The target is an arylesterase from Paracoccaceae, and the binder is a 63-residue minibinder.

Target sequence: MAEKVHLIAFGDSLTSGWGLLDHEGFVPQLRNWMAAEGEDVRIVLSGVSGETTAGGLARLDWALSDELQGIILELGGNDILRGIPPDEARTNLAAMLEICRQRGLEVLLVGMPVAANYGPDYQAEFAAIWPDLAAEFGVALYPNFLAALGDAPAEVVRFMQEDGIHPNAEGVRLIVADIGPEVRALVARIRAK

Starting design: MSLKEEKHKLIKEIAKMVAESTNPKIDKSIFVLLMAISHIKDEKFSVKILKEIKKNIEEIIKQ

The binder lays its second helix across the target. Binder Lys28 and Phe31 lie near the target's Val156, Val32 meets target Met112 and Pro113, and Leu33, Ala36 and Ile37 gather around target Leu81. Further along, binder Ser38 and His39 hydrogen-bond to target His166. The first helix adds contacts through Ile11, Val18 and Ala19.

All structures and changes in binding described here are computed, and none has been confirmed by experiment. Each variant makes replacements in the incumbent, the best binder so far, and is compared with it.

Problem. With alanine 15 to glycine and leucine 33 to tryptophan, does the binder become less sticky toward the target?

Solution. Yes, it is predicted to be less sticky. Ala15 only grazes target Gly164, while Leu33 nestles among target Ile80, Leu81, Ala115 and Asn117. The variant cannot be placed reliably. Glycine may loosen the first helix, or tryptophan may crowd the leucine's site.

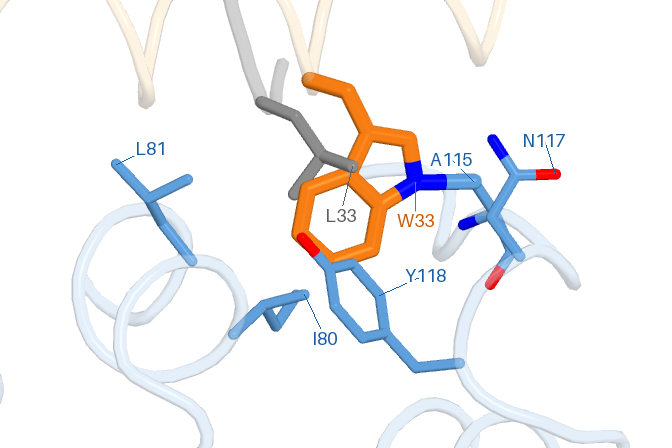
Leucine 33 to tryptophan, with the old side chain gray, the new one orange, and target Ile80, Leu81, Ala115, Asn117 and Tyr118 blue. Throughout, dashed lines are the polar contacts of just the one model drawn; some don't hold up in repeat predictions, and the text doesn't count them.

Problem. Is binding better after alanine 19 to tyrosine and leucine 33 to valine, or not?

Solution. It is predicted to be worse. Ala19, in the first helix, rests against target Val157, where a ring may not fit, and valine shortens the reach of position 33 toward target Ile80 and Leu81. With the variant's placement uncertain, either could be responsible.

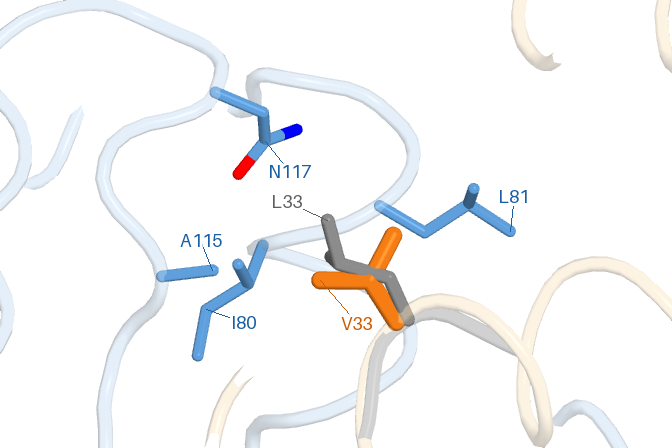
Leucine 33 to valine, beside target Ile80, Leu81, Ala115 and Asn117.

Problem. What does valine 32 to phenylalanine do to affinity for the target?

Solution. It lowers the predicted affinity. Val32 fits against target Met112 and Pro113, and this replacement alone leaves no dependable binding arrangement. The space probably cannot take a much larger side chain.

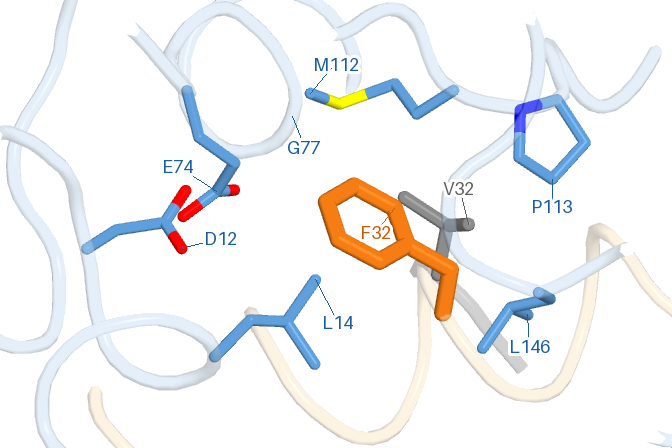
Valine 32 to phenylalanine, with target Gly77, Met112, Pro113 and Leu146 among its surroundings.

Problem. Rate methionine 35 to alanine with asparagine 56 to aspartate: helps, hurts, or neutral?

Solution. The pair hurts badly in the prediction. Met35 reaches target Phe145, Ile165 and His166, whereas Asn56, in the third helix, just brushes target Asn117. No clear complex emerges. Losing methionine's long hydrophobic side chain is the likelier cause, though the added charge may contribute.

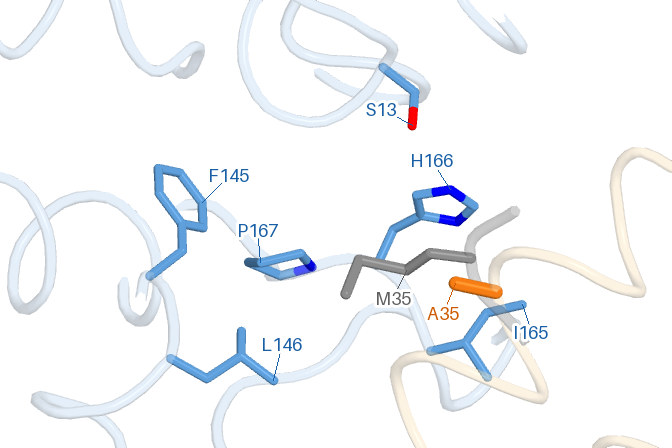
Methionine 35 to alanine, near target Phe145, Ile165 and His166.

Problem. State whether valine 32 to methionine is favourable or unfavourable for binding.

Solution. It is predicted to be unfavourable. The valine's fit against target Met112 and Pro113 gives way to an uncertain placement. Methionine is flexible, yet it loses as phenylalanine does, which suggests that this site needs a compact side chain.

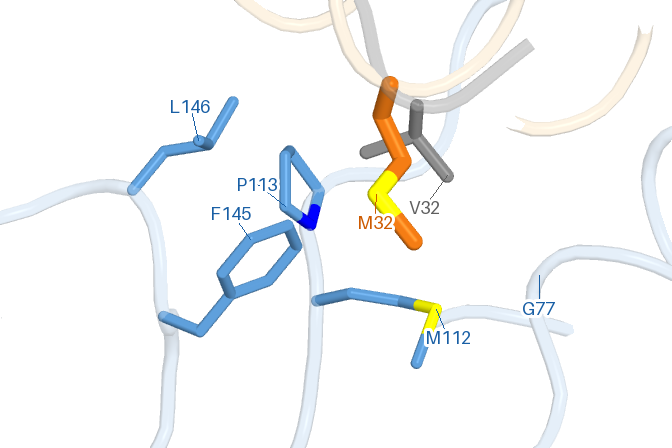
Valine 32 to methionine, near target Gly77, Met112 and Pro113.

Problem. Do alanine 19 to leucine and isoleucine 26 to leucine make the binder less sticky?

Solution. Yes, far less sticky by prediction. Ala19 touches target Val157, and Ile26, in the loop before the second helix, skims target Pro153. The variant has no settled position. Extra bulk at 19 or a reshaped loop could explain this.

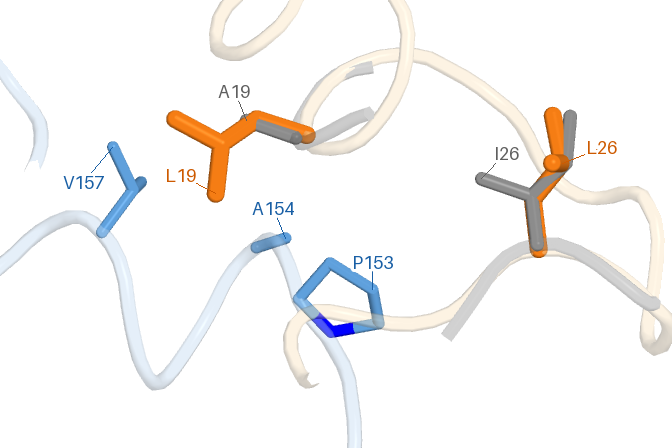
Alanine 19 to leucine and isoleucine 26 to leucine, overlaid on the incumbent's pose near target Pro153, Ala154 and Val157.

Problem. Is binding better after serine 29 to arginine and alanine 36 to methionine, or not?

Solution. It is computed to be much worse. Ser29 lies against target Pro113, Val114 and Ala115, and Ala36 against target Asn78 and Leu81. The new contacts cannot be trusted, but long side chains at these close approaches may hold the helix away.

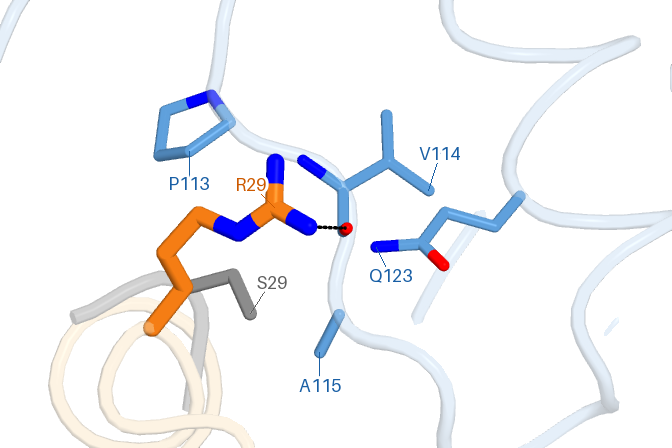
Serine 29 to arginine, beside target Pro113, Val114, Ala115 and Gln123.

Problem. What do aspartate 27 to arginine and phenylalanine 31 to tryptophan do to affinity?

Solution. They sharply lower the predicted affinity. The loop residue Asp27 hardly meets target Pro153, while Phe31 presses against target Pro153, Val156 and Met160. No reliable arrangement remains to show whether the reversed charge or the larger ring matters more.

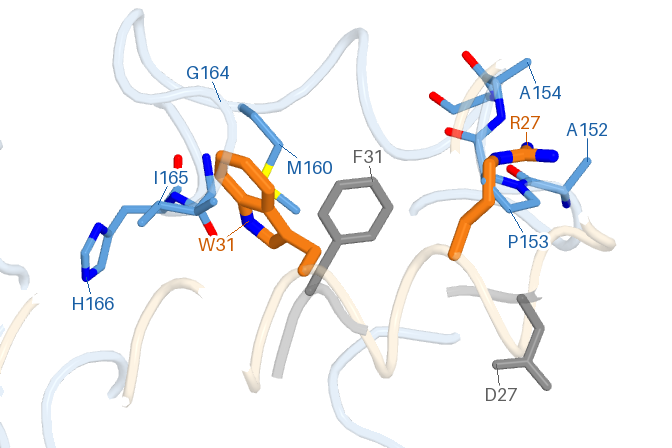
Aspartate 27 to arginine and phenylalanine 31 to tryptophan, overlaid on the incumbent's pose near target Pro153, Glu155 and Met160.

Problem. Rate lysine 28 to proline with phenylalanine 31 to tyrosine: helps, hurts, or neutral?

Solution. The pair is predicted to help, and this variant becomes the incumbent. Lys28 hydrogen-bonds to the backbone of target Leu146 and Gly150. Pro28 gives up those bonds and instead lies against target Asp151, Ala152 and Pro153, keeping the contact with Val156. Tyr31 retains the phenylalanine's partners, and binder Val32 now reaches target Gly77. Proline often suits the start of a helix and may steady this one, but neither replacement can be credited alone.

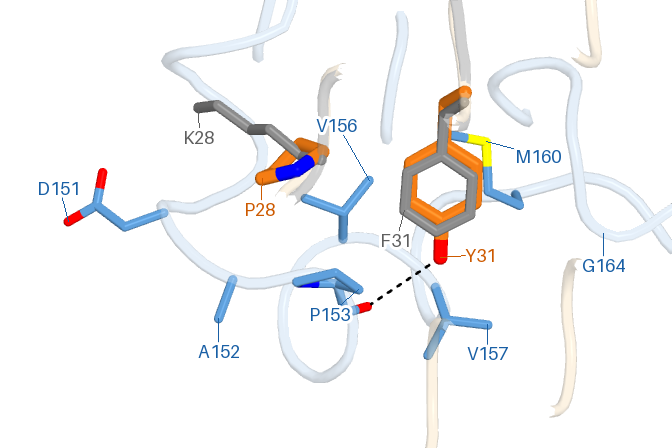
Lysine 28 to proline and phenylalanine 31 to tyrosine, beside target Asp151, Ala152, Pro153, Val156 and Met160.

Problem. State whether alanine 19 to methionine with leucine 33 to methionine is favourable or unfavourable.

Solution. The prediction is strongly unfavourable. Ala19's contact with target Val157 and Leu33's fit around target Leu81 give way to an ill-defined complex. Both methionines are hydrophobic, so size or shape is the more plausible difficulty.

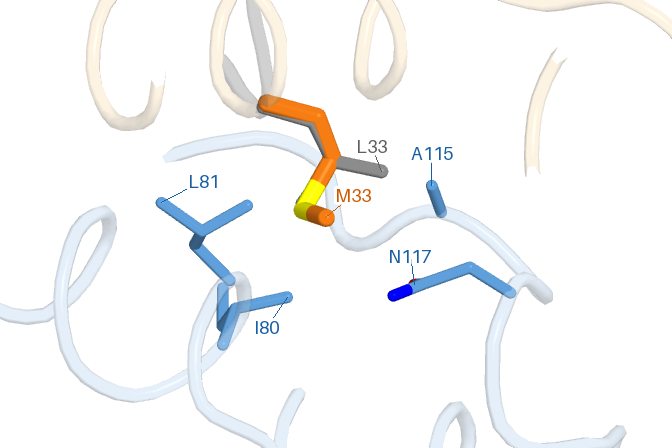
Leucine 33 to methionine, overlaid on the incumbent's pose beside target Ile80, Leu81, Ala115 and Asn117.

Problem. With valine 18 to alanine and glutamate 43 to leucine, does the binder become less sticky?

Solution. No, it is predicted to become stickier, and both replacements join the incumbent. Ala18 touches target Pro153 as the valine does, and position 43, in the third helix, makes no lasting target contact either way. The contacts do not explain the gain, although both new residues generally favour helices.

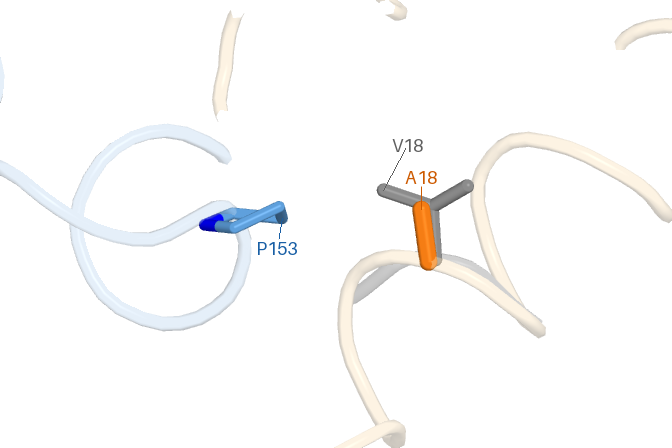
Valine 18 to alanine, next to target Pro153.

Problem. Is binding better after alanine 19 to leucine and leucine 34 to lysine, or not?

Solution. It is expected to be far worse. The variant, whose placement is unresolved, again enlarges the residue facing target Val157. It also puts a charge where Leu34 meets the hydrophobic target Ile165. Either change could be costly.

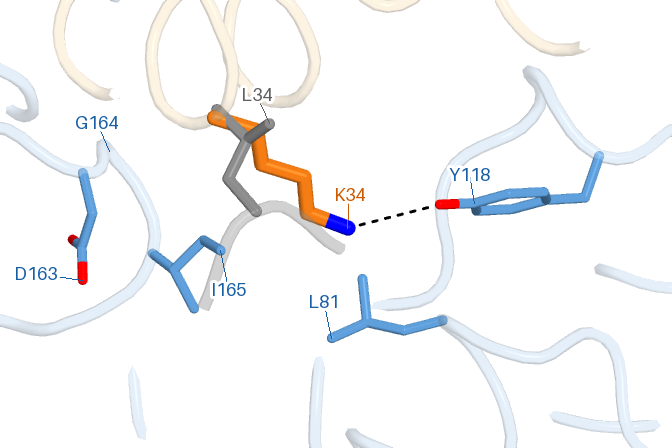
Leucine 34 to lysine, near target Asp163, Gly164 and Ile165.

Problem. What does isoleucine 40 to asparagine do to affinity?

Solution. It raises the predicted affinity, giving a new incumbent. In the loop after the second helix, Asn40 keeps the isoleucine's contact with target Leu81. Binder Phe45 now also reaches Leu81, and Tyr31 reaches target Ile165, while Ser38 loses its hydrogen bond to target His166. Asparagine is comfortable in turns and may let the neighbouring helices settle more closely onto the target.

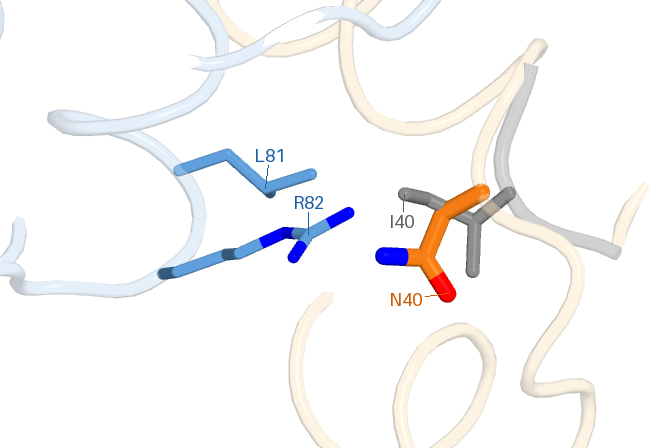
Isoleucine 40 to asparagine, beside target Leu81 and Arg82.

Problem. Rate isoleucine 11 to histidine with aspartate 27 to isoleucine: helps, hurts, or neutral?

Solution. The pair is predicted to hurt severely. Ile11 makes a hydrophobic contact with target Ile165, and Asp27 only grazes target Pro153. No trustworthy complex results. Polar histidine may suit Ile165 poorly, or the aspartate may be needed to support the start of the second helix.

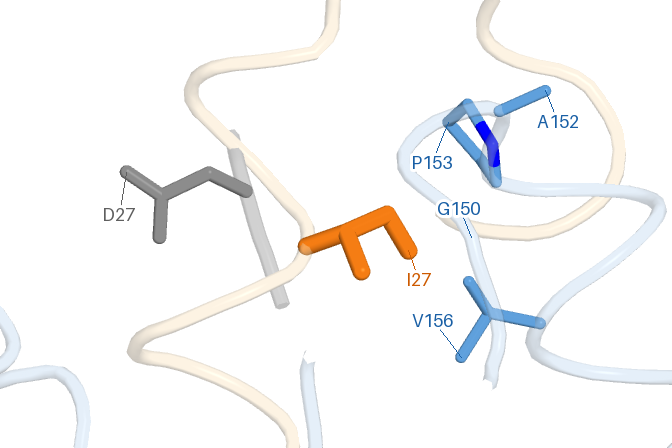
Aspartate 27 to isoleucine, near target Gly150, Ala152, Pro153 and Val156.

Problem. State whether isoleucine 26 to methionine with leucine 34 to arginine is favourable or unfavourable.

Solution. It is very unfavourable in the model. Ile26 lightly touches target Pro153, and Leu34 leans on target Ile165. As with lysine at 34, the complex becomes uncertain. This suggests that positive charge is unwelcome there, although both variants carry another replacement.

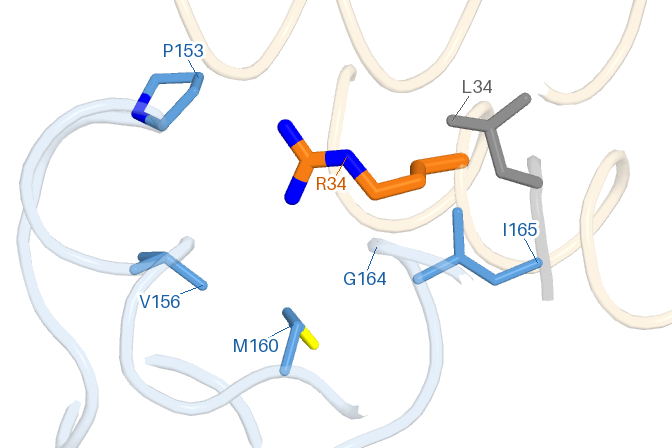
Leucine 34 to arginine, overlaid on the incumbent's pose near target Met160, Gly164 and Ile165.

Problem. Do tyrosine 31 to tryptophan and phenylalanine 45 to leucine make the binder less sticky?

Solution. Yes, it is predicted to be much less sticky. In the incumbent, Tyr31 hydrogen-bonds to the backbone of target Pro153. Trp31 bonds to the backbone of target Gly164 instead, keeping the tyrosine's packing partners and adding Val157. Leu45 loses the phenylalanine's hold on target Leu81, as does Asn40, although binder Ile49 gains that contact and Ser38 regains its bond to target His166. The larger ring may shift the binder, or weaker coverage of Leu81 may outweigh the gains.

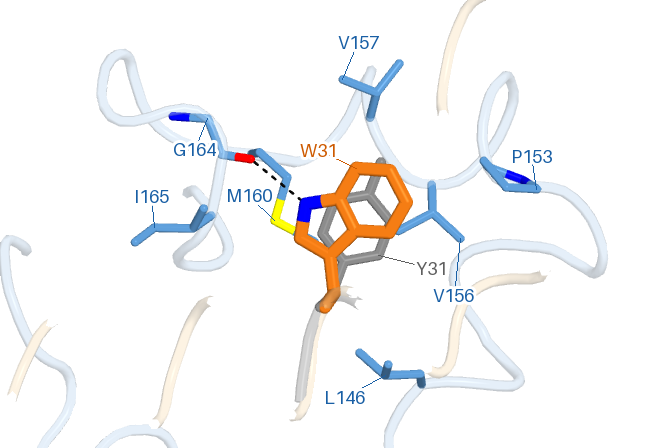
Tyrosine 31 to tryptophan, among target Pro153, Val156, Val157, Met160, Gly164 and Ile165.

Problem. Is binding better after aspartate 27 to asparagine and leucine 33 to tyrosine, or not?

Solution. It is predicted to be far worse. Asn27 skims target Pro153 just as aspartate does. Tyr33 keeps target Ile80, Leu81 and Asn117 but loses Ala115. Binder Asn40 and Phe45 both leave target Leu81, while Ala15 gains contact with target Gly164 and Met35 with target Ile165. The ring may tilt the binder away from Leu81, though the lost charge at 27 could also matter.

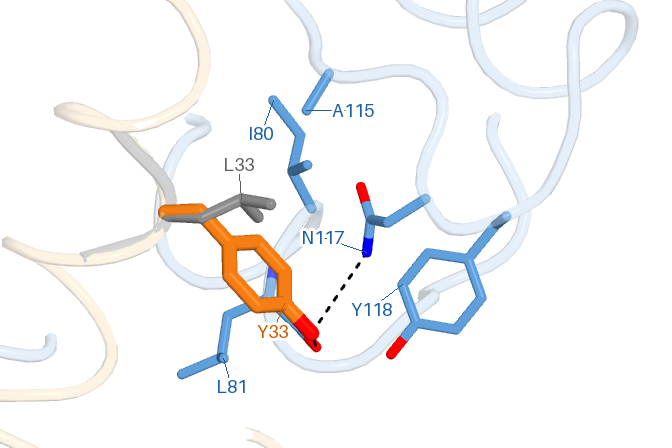
Leucine 33 to tyrosine, beside target Ile80, Leu81, Ala115, Asn117 and Tyr118.

The best design overall carries valine 18 to alanine, lysine 28 to proline, phenylalanine 31 to tyrosine, isoleucine 40 to asparagine and glutamate 43 to leucine. It is predicted to bind far better than the start, with a confidently modelled interface.

Final design: MSLKEEKHKLIKEIAKMAAESTNPKIDPSIYVLLMAISHNKDLKFSVKILKEIKKNIEEIIKQ

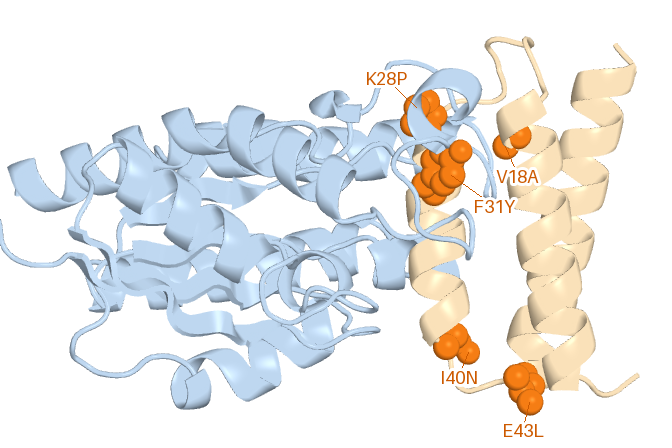
The whole final complex, with the target pale blue, the binder pale orange, and side chains that differ from the start as orange spheres.

The predictions favour a closely fitted, largely hydrophobic second helix. Near its start, they favour Pro28 together with Tyr31 against target Pro153 and Val156. Position 32 needs a compact side chain such as valine beside target Met112 and Pro113. Target Leu81 is covered by binder Leu33, Ala36, Ile37, Phe45 and Asn40, the last preferred to isoleucine. Binder Ile11, Tyr31 and Leu34 meet target Ile165, Met35 reaches target Phe145 and His166, and His39 hydrogen-bonds to His166, though His39 itself is never varied.

The clearest thing to avoid is extra bulk at position 32. Evidence from paired replacements also argues against enlarging Ala19, Ser29 or Ala36, placing tryptophan at 31 or positive charge at 34, shortening Met35, or replacing Ile26, Asp27 or Leu33. Throughout, the predictions favour side chains that match the available space over those that simply offer more surface.